The target is restriction endonuclease subunit S from Bacteria, in a construct that may be a single domain.

Target sequence: MKFDIWSFEKKPLPEILSFIVDNRGKTVPTTHSGHILIATNCVRNESLYPSYEKIRYLSEETYQNWFRAHPKPGDILFVCKGTPGRVCMVPDPIDFCIAQDMVALRVNDAKVYNKYLLSVLRSVKIQKQIEQTSVGDVIPHFKKSFFDQLLIPIPSMEIQKIIGDYYFAFSEKIEINKKINDNLVA

Starting binder, 64 residues, the first working design: MSEIEALKKLFAALRKEAEGKYEKILKESKEKGISEDEVIKKLRKLADYFLELLLTSVNDNSKR

Predicted complex (target, then binder):
């Protein structure tokens, strides 16, 4: 039996989303404490969820009034600038805001399974396309207008769930093993 | 129905193969004293490999 996800009907990425959290415009003001703000260094393709490294903070007023929207559990973070194409899942519960160089992609549950979409976005084919499409030699930038060029194969929801759940289960096993090894070494 | 069941069997076999390689990496790394950073790199490469197999796979390896 041959299986090839890329032989299925494809849809542009924006068509399978219900919302995009995009607060692009101004660098958000930060403080020494408060609401957590994560930047692109926190998003890595080898981790399912953000890694909290060199985090910043912002005030309650900034949290409430600065942002056009906030990510929700199950959204996919997508880095647009610096290292475009890094993606991870927003955890439940969420305790952070996102910086301007990334967006959060909210799936339309009727059209695509979020774990499947994360898996496809991490594929060699999509990652290579993001790299080739990005502009800027020194600081690469995948513009949000380029999302229309990312064609996502859409098999049946049953196939999407199998692929997404299997990839997540295996990836979470790696994360659990990393924690066990850290304890044994320490 | 039968096509979906065949695909489910294929994915289950791919998952089992990947989990076997995962355990092999851990065992060999412990025996050789390989650094945690190098173990994590090997496991991340395995996850990328498993993902590509889930997205594009060929059936006959499961019969060996």
């Amino acid at each position: 039996m041959k299986f090839d996800i890329w032989s299925f009907e494809k849809k542009p990425l924006p068509e399978i989303l219900s919302f995009i959290v995009d607060n692009r415009g101004k660098t958000v003001p930060t403080t020494h404490s408060g609401h957590i703000l994560i930047a692109t260094n926190c998003v890595r393709n080898e981790s399912l969820y953000p890694s909290y490294e060199k985090i910043r903070y912002l005030s309650e007023e900034t949290y409430q009034n600065w942002f056009r929207a906030h990510p929700k559990p199950g959204d996919i973070l997508f880095v647009c600038k610096g290292t475009p194409g890094r993606v991870c899942m927003v955890p439940d519960p969420i305790d952070f805001c996102i910086a301007q160089d990334m967006v959060a992609l909210r799936v339309n549950d009727a059209k695509v399974y979020n774990k499947y979409l994360l898996s496809v976005l991490r594929s060699v084919k999509i990652q290579k396309q993001i790299e080739q499409t990005s502009v800027g030699d020194v600081i690469p930038h995948f513009k949000k207008s380029f999302f229309d060029q990312l064609l996502i194969p859409i098999p049946s929801m049953e196939i999407q769930k199998i692929i997404g759940d299997y990839y997540f289960a295996f990836s979470e096993k790696i994360e659990i093993n990393k924690k066990i090894n850290d304890n044994l070494v320490a | 129905m039968s096509e979906i069941e065949a695909l489910k069997k294929l994915f289950a076999a791919l998952r089992k193969e990947a989990e076997g390689k995962y355990e092999k990496i851990l065992k060999e790394s412990k025996e050789k004293g390989i650094s945690e950073d190098e173990v994590i790199k090997k496991l991340r490469k395995l996850a990328d490999y498993f993902l590509e197999l889930l997205l594009t796979s060929v059936n006959d390896n499961s019969k060996r």

All structures and outcomes described here are computed predictions, and none has been tested by experiment.

The first variant combines A12F+L55W+S57E. In the working design, A12 on helix 1 only grazes target Y166. L55 on helix 2 pairs backbone to backbone with target I5 and packs against I5 and S123, while S57, in the loop after it, makes a backbone pair with target F3. The A12F+L55W+S57E variant is predicted to lose a large amount of affinity for the target, and the working design stands. The model gives no reliable placement for this binder, so its contacts cannot be read. Two bulky aromatics and a new charge may simply be too much for a closely packed edge.

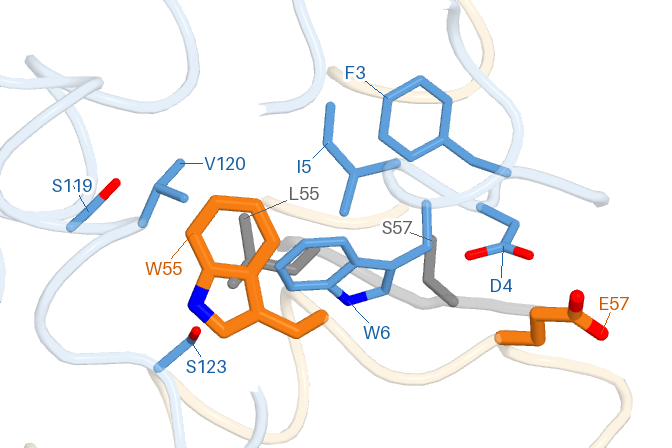
Close-up of L55W and S57E, with the old side chains in gray, the new ones in orange and target residues F3, D4, I5, W6, S119, V120 and S123 in blue. Dashes in these pictures mark polar contacts in a single prediction; the text counts only contacts that most of the models share.

The next variant is A12L+E36I+A47V. A12 is described above; E36 on helix 2 sits near target D182, a like charge, and A47 on the same helix packs on target F170. In this variant, the interaction with the target is predicted to be weakened, and the changes are not kept. L12 finds no steady partner and I36 packs on target N181. V47 reaches Y167 as well as F170, and its backbone bonds to Y166. However, F11 loses Y166, and both L46 and F50 lose F170. The larger V47 may disturb its neighbors' packing, though the three changes cannot be separated.

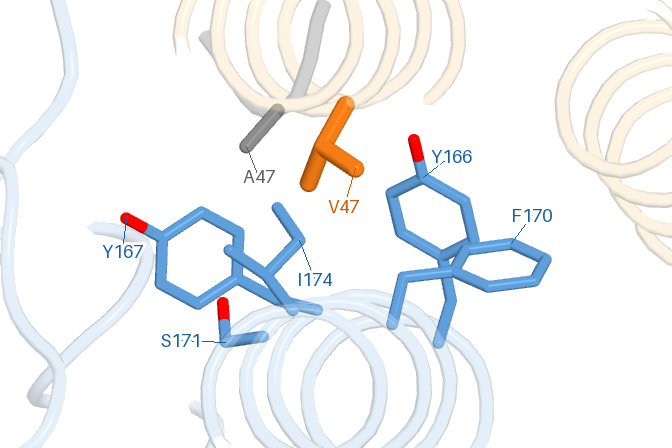
Close-up of A47V with target residues Y166, Y167, F170, S171 and I174.

Next comes E19Q+L54I+V58T. E19 on helix 1 lies loosely near target F170 and K173, L54 on helix 2 packs on Y166 and Y167, and V58 in the loop brushes M1 and K2. E19Q+L54I+V58T, when placed in the working design, is expected to shift binding unfavorably and by a wide margin; the working design is retained. Q19 hydrogen-bonds to K173, but I54 exchanges Y167 for I163, F11 loses F3 and F50 loses F170. One new polar contact probably does not repay the lost hydrophobic packing.

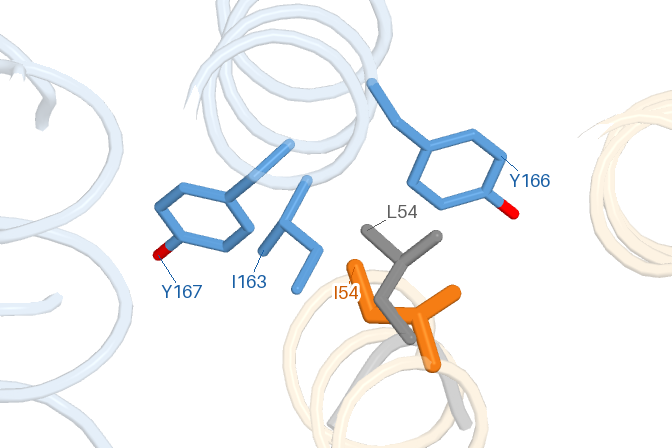
Close-up of L54I with target residues I163, Y166 and Y167.

L51F+T56S+N59A follows. L51 on helix 2 packs on target S119, R122 and Y167; T56 in the loop lies near F3, D4 and W6; N59, near the end of the chain, pairs backbone to backbone with M1 and packs on it. This binder is predicted to bind much more weakly than the working design, which remains in place. F51 gains I163 but gives up R122, S56 hydrogen-bonds to D4, and A59 loses M1 entirely. F50 also drops both Y166 and F170, so the larger F51 may be crowding its neighbor.

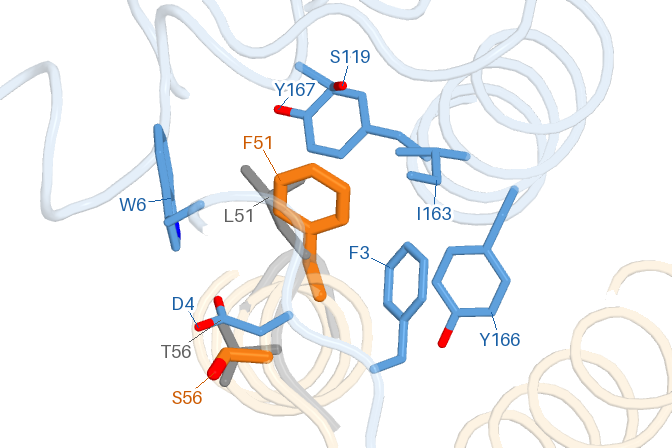
Close-up of L51F and T56S with target residues F3, D4, W6, S119, I163, Y166 and Y167.

The next changes are E19A+R44W+F50Y. R44 on helix 2 packs on target E46 but lies near K178, a like charge; F50 packs on Y166 and F170; E19 is again the loosely placed residue near K173. The variant's engagement with the target likely remains about steady, and the working design is not replaced. W44 packs across E46, S47, L48, S171 and I174, and its side chain hydrogen-bonds to the backbone of E46. Y50 keeps only F170, and F11 loses F3 and Y166. Gains around W44 may be offset by these losses.

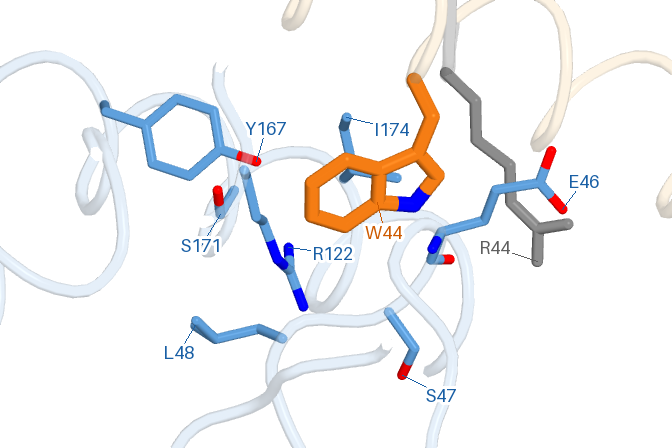
Close-up of R44W with target residues E46, S47, L48, R122, Y167, S171 and I174.

K8T+Y22D+S57H changes three contact residues. K8 on helix 1 forms a salt bridge with target E158 and packs on I162. Y22, further along that helix, packs on F170 and K173 and hydrogen-bonds to N177 and to the backbone of K173. S57 holds its backbone pair with F3. The variant is predicted to lose much of its affinity for the target, and the working design is unchanged. The modelled pose is again too uncertain to interpret. The loss of the K8 charge pair and of the Y22 ring are both plausible causes.

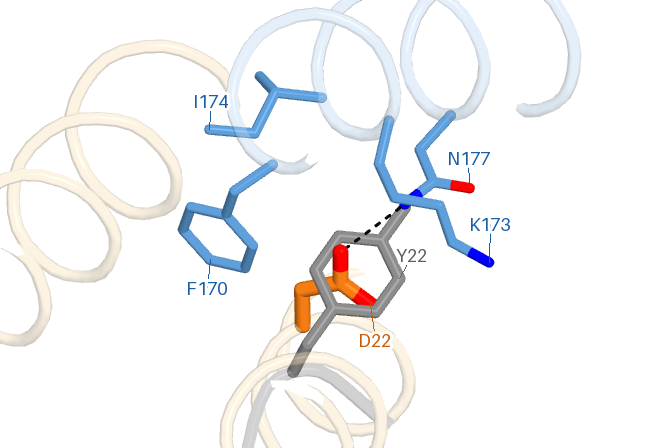
Close-up of Y22D with target residues F170, K173, I174 and N177.

In E3M+L10W+L55F, the first two changes fall on helix 1, where E3 lies near target M1 and L10 near M1 and F3; L55 is the helix 2 residue against I5 and S123. The interaction with the target is predicted to be weakened, so the working design carries on. M3 has no steady contact, W10 packs on M1, and F55 keeps its backbone pair while also reaching S119 and V120. The added contacts do not explain the loss; strain from the larger rings is one possibility.

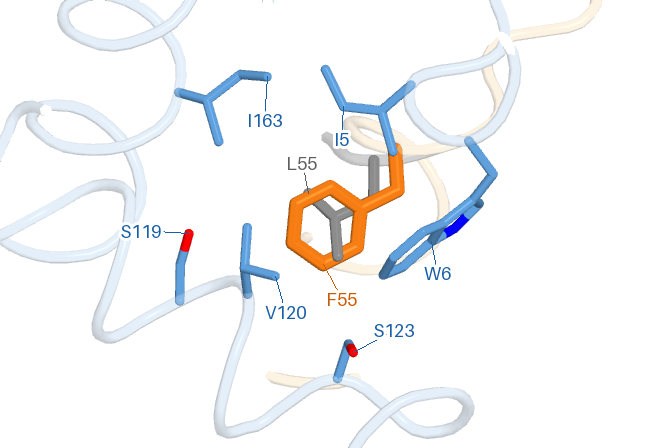
Close-up of L55F with target residues I5, W6, S119, V120, S123 and I163.

F11H+E36R+R44W follows. F11 on helix 1 packs on target F3, I162, I163 and Y166, E36 sits near D182, and R44 lies between E46 and K178. Placed in the working design, these changes are predicted to shift binding favorably, and the variant becomes the new working design. H11 keeps I162 and Y166, R36 packs on N181, and W44 recovers the broad contacts seen with this change before. L7 now reaches I162 and I163. Removing two like-charge clashes is a likely benefit, although the three changes are not tested apart.

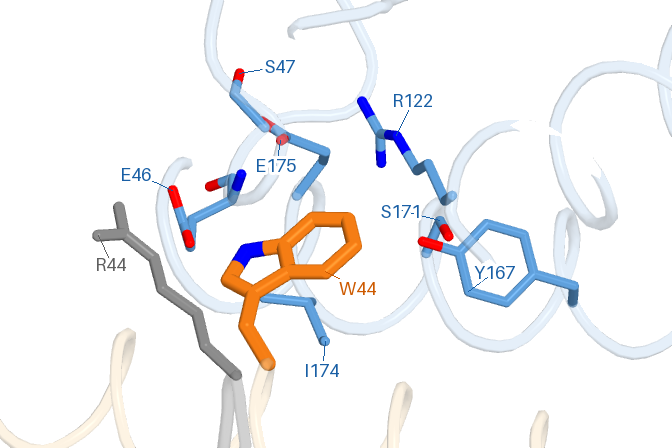
Close-up of R44W with target residues E46, S47, R122, Y167, S171, I174 and E175.

From this new base, H11Y+L46W+A47V is evaluated. H11 packs on target I162 and Y166, while L46 and A47 both pack on F170. This binder is predicted to bind much more weakly than the working design, which is kept. Y11 holds the same two residues and V47 adds Y167 and I174, but W46 has no steady contact. The large indole may not fit where L46 packed.

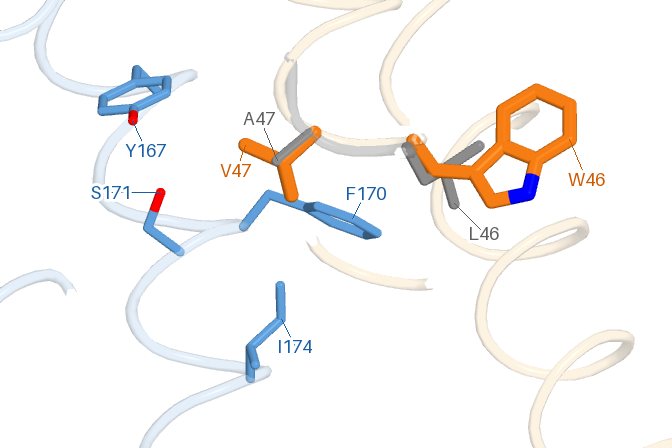
Close-up of A47V and L46W with target residues Y167, F170, S171 and I174.

H11T+L14M+A47Y alters H11 and A47 again, along with L14, a helix 1 residue that barely meets target Y166. The variant's engagement with the target likely fades markedly, and it is set aside. T11 keeps Y166 but not I162, M14 packs on Y166, and Y47 touches F170 and I174. L7 loses I163 and K9 loses M1. A bulky ring in place of A47 may push the helix out of register, but T11 could contribute too.

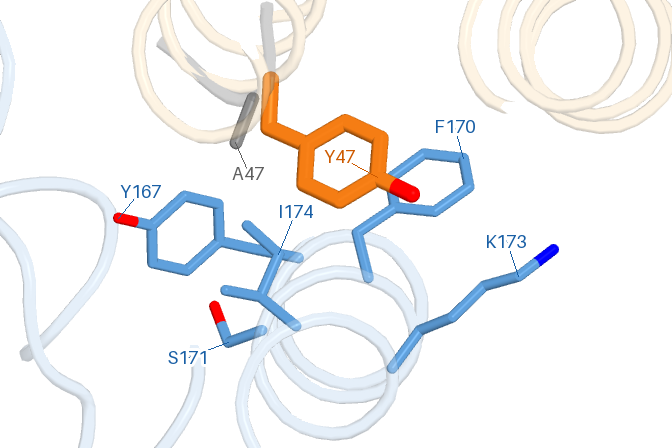
Close-up of A47Y with target residues Y167, F170, S171, K173 and I174.

The next variant is K9Y+A18K+A47I. On helix 1, K9 packs on target M1 and A18 lies lightly against Y166 and F170; A47 packs on F170. This variant is predicted to lose a great deal of affinity for the target, leaving the working design as it was. Y9 loses M1, while K18 packs on Y166 and F170. I47 spreads over Y167, F170, S171 and I174, yet Y22 loses its bond to the K173 backbone and I40 loses I174. More contact at position 47 again accompanies weaker packing elsewhere.

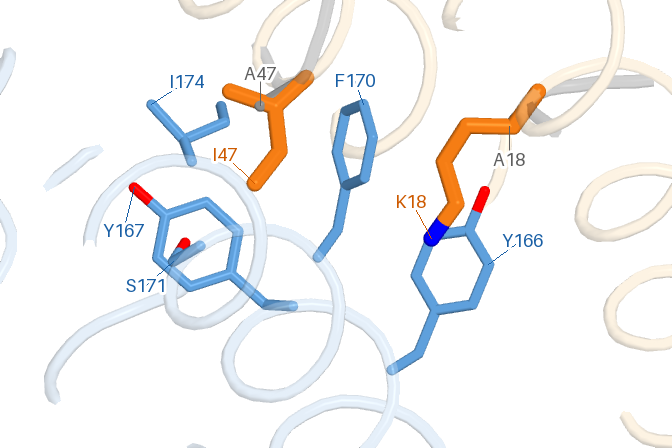
Close-up of A47I and A18K with target residues Y166, Y167, F170, S171 and I174.

L7I+H11L+A18S stays on helix 1. L7 packs on target F3, I159, I162 and I163, H11 on I162 and Y166, and A18 only lightly on Y166 and F170. In this variant, the interaction with the target is predicted to be roughly preserved, and the working design is not updated. I7 keeps all four contacts, L11 keeps only Y166, and S18 hydrogen-bonds to Y166. The similar size and greasiness of leucine and isoleucine fit this small effect.

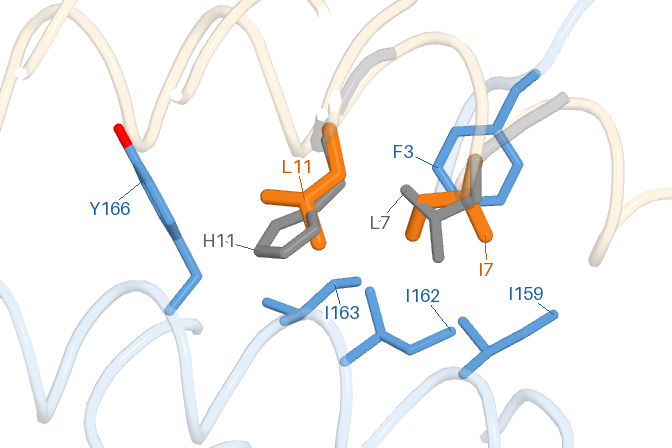
Close-up of L7I and H11L with target residues F3, I159, I162, I163 and Y166.

K9A+D48N+F50L follows. K9 packs on target M1, D48 on helix 2 barely meets Y167, and F50 packs on Y166 and F170. Placed in the working design, these changes are expected to shift binding unfavorably, and they are dropped. A9 loses M1, N48 behaves like D48, and L50 still packs on both aromatics. The smaller, non-aromatic L50 may fill that site less well, and the loss at K9 may add to this.

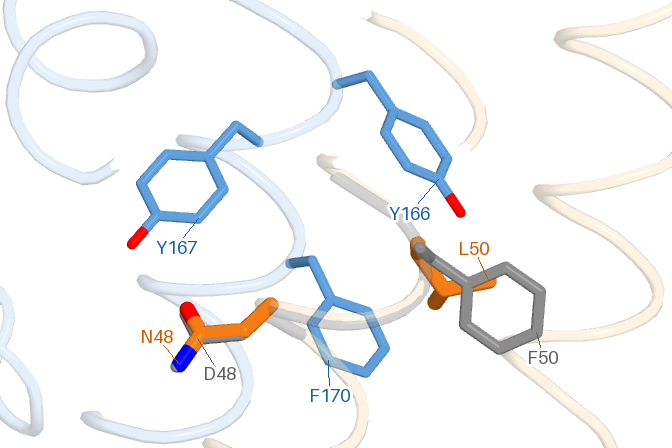
Close-up of F50L and D48N with target residues Y166, Y167 and F170.

L55A+S57N+N59D works on the end of helix 2 and the loop. L55 pairs with the target I5 backbone and packs on I5 and I163; S57 bonds to F3 through both its backbone and its side chain; N59 has no steady contact in this design. This binder is predicted to bind far more weakly than the working design, which is retained. A55 keeps the backbone pair but loses I163, N57 keeps only loose contact with K2 and F3, and D59 touches nothing steadily. Lost hydrophobic bulk and lost hydrogen bonds are both likely factors.

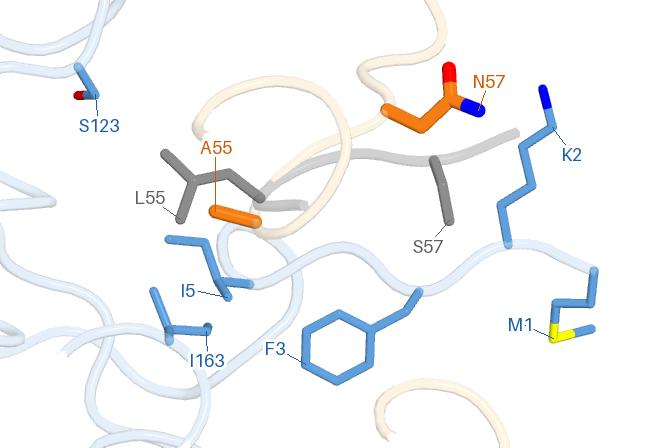
Close-up of L55A and S57N with target residues M1, K2, F3, I5, S123 and I163.

I4K+L7F+L51V changes three hydrophobic residues. I4 packs on target E158 and I159, L7 on F3, I159, I162 and I163, and L51 on S119 and Y167. The variant's engagement with the target likely fades strongly, and the working design holds. K4 forms a salt bridge with E158 but leaves I159, F7 keeps all four partners, and V51 loses S119. The new charge pair probably does not make up for the lost hydrophobic contact.

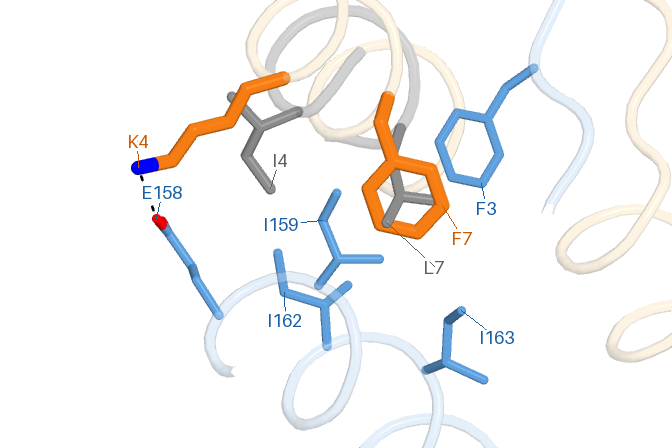
Close-up of L7F and I4K with target residues F3, E158, I159, I162 and I163.

A6E+R15E+A18S returns to helix 1, where A6 packs on target M1, R15 on Y166, and A18 lightly on Y166 and F170. The variant is predicted to gain affinity for the target, and it becomes the working design. E6 still packs on M1 and E15 on Y166, while S18 hydrogen-bonds to Y166 and packs on F170. R36 loses N181. The S18 bond may help, but the contacts do not show what the two glutamates add.

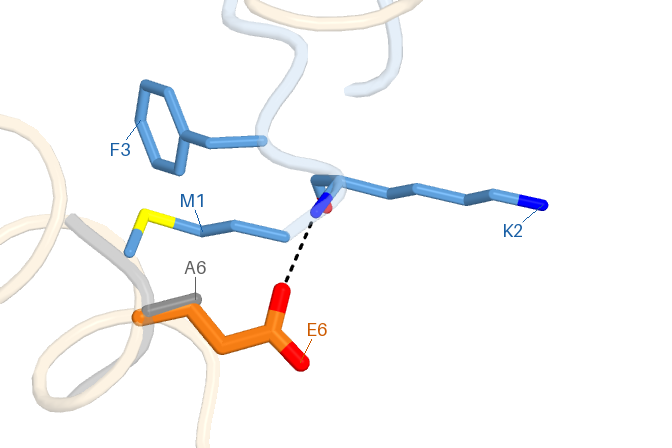
Close-up of A6E with target residues M1, K2 and F3.

This last variant is the best design overall and is predicted to bind better than the starting one. It carries A6E, F11H, R15E, A18S, E36R and R44W.

Final design: MSEIEELKKLHAALEKESEGKYEKILKESKEKGISRDEVIKKLWKLADYFLELLLTSVNDNSKR

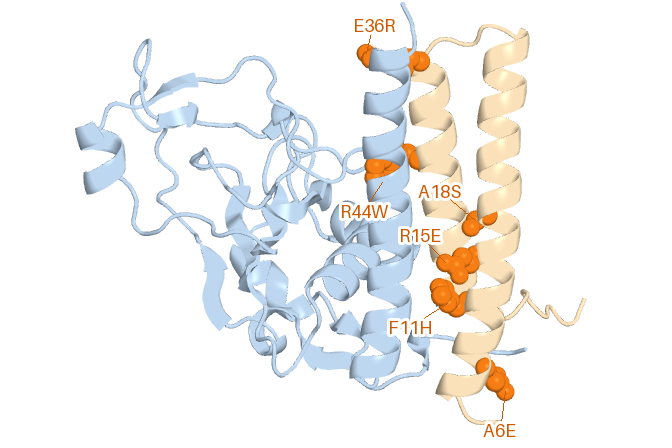
The whole final complex, with the target in pale blue, the binder in pale orange and the side chains that differ from the start as orange spheres.

The predictions favor a binder that lays two helices along the target's hydrophobic and aromatic surface. On helix 1, I4 and L7 supply greasy packing against I159, I162 and I163; isoleucine is tolerated at position 7. K8 pairs with E158, and Y22 offers both a ring and hydrogen bonds near K173 and N177. Position 18 appears to suit a small serine. On helix 2, position 44 favors a broad tryptophan, and position 36 an arginine, which forms a salt bridge with D182 in the final model. F50, L51, L54 and L55 fill the space around I5, I163, Y166, Y167 and F170, and S57 anchors the loop to F3.

What to avoid is less certain, since every change was made in company. Still, each larger residue tried at position 47 comes with a predicted loss, even where it gains contacts, so alanine looks safest there. Both larger and smaller residues at position 55 also coincide with losses, as does every replacement of S57. A like charge facing D182 or K178 is best removed. Above all, a new contact is worth little if its neighbors lose theirs.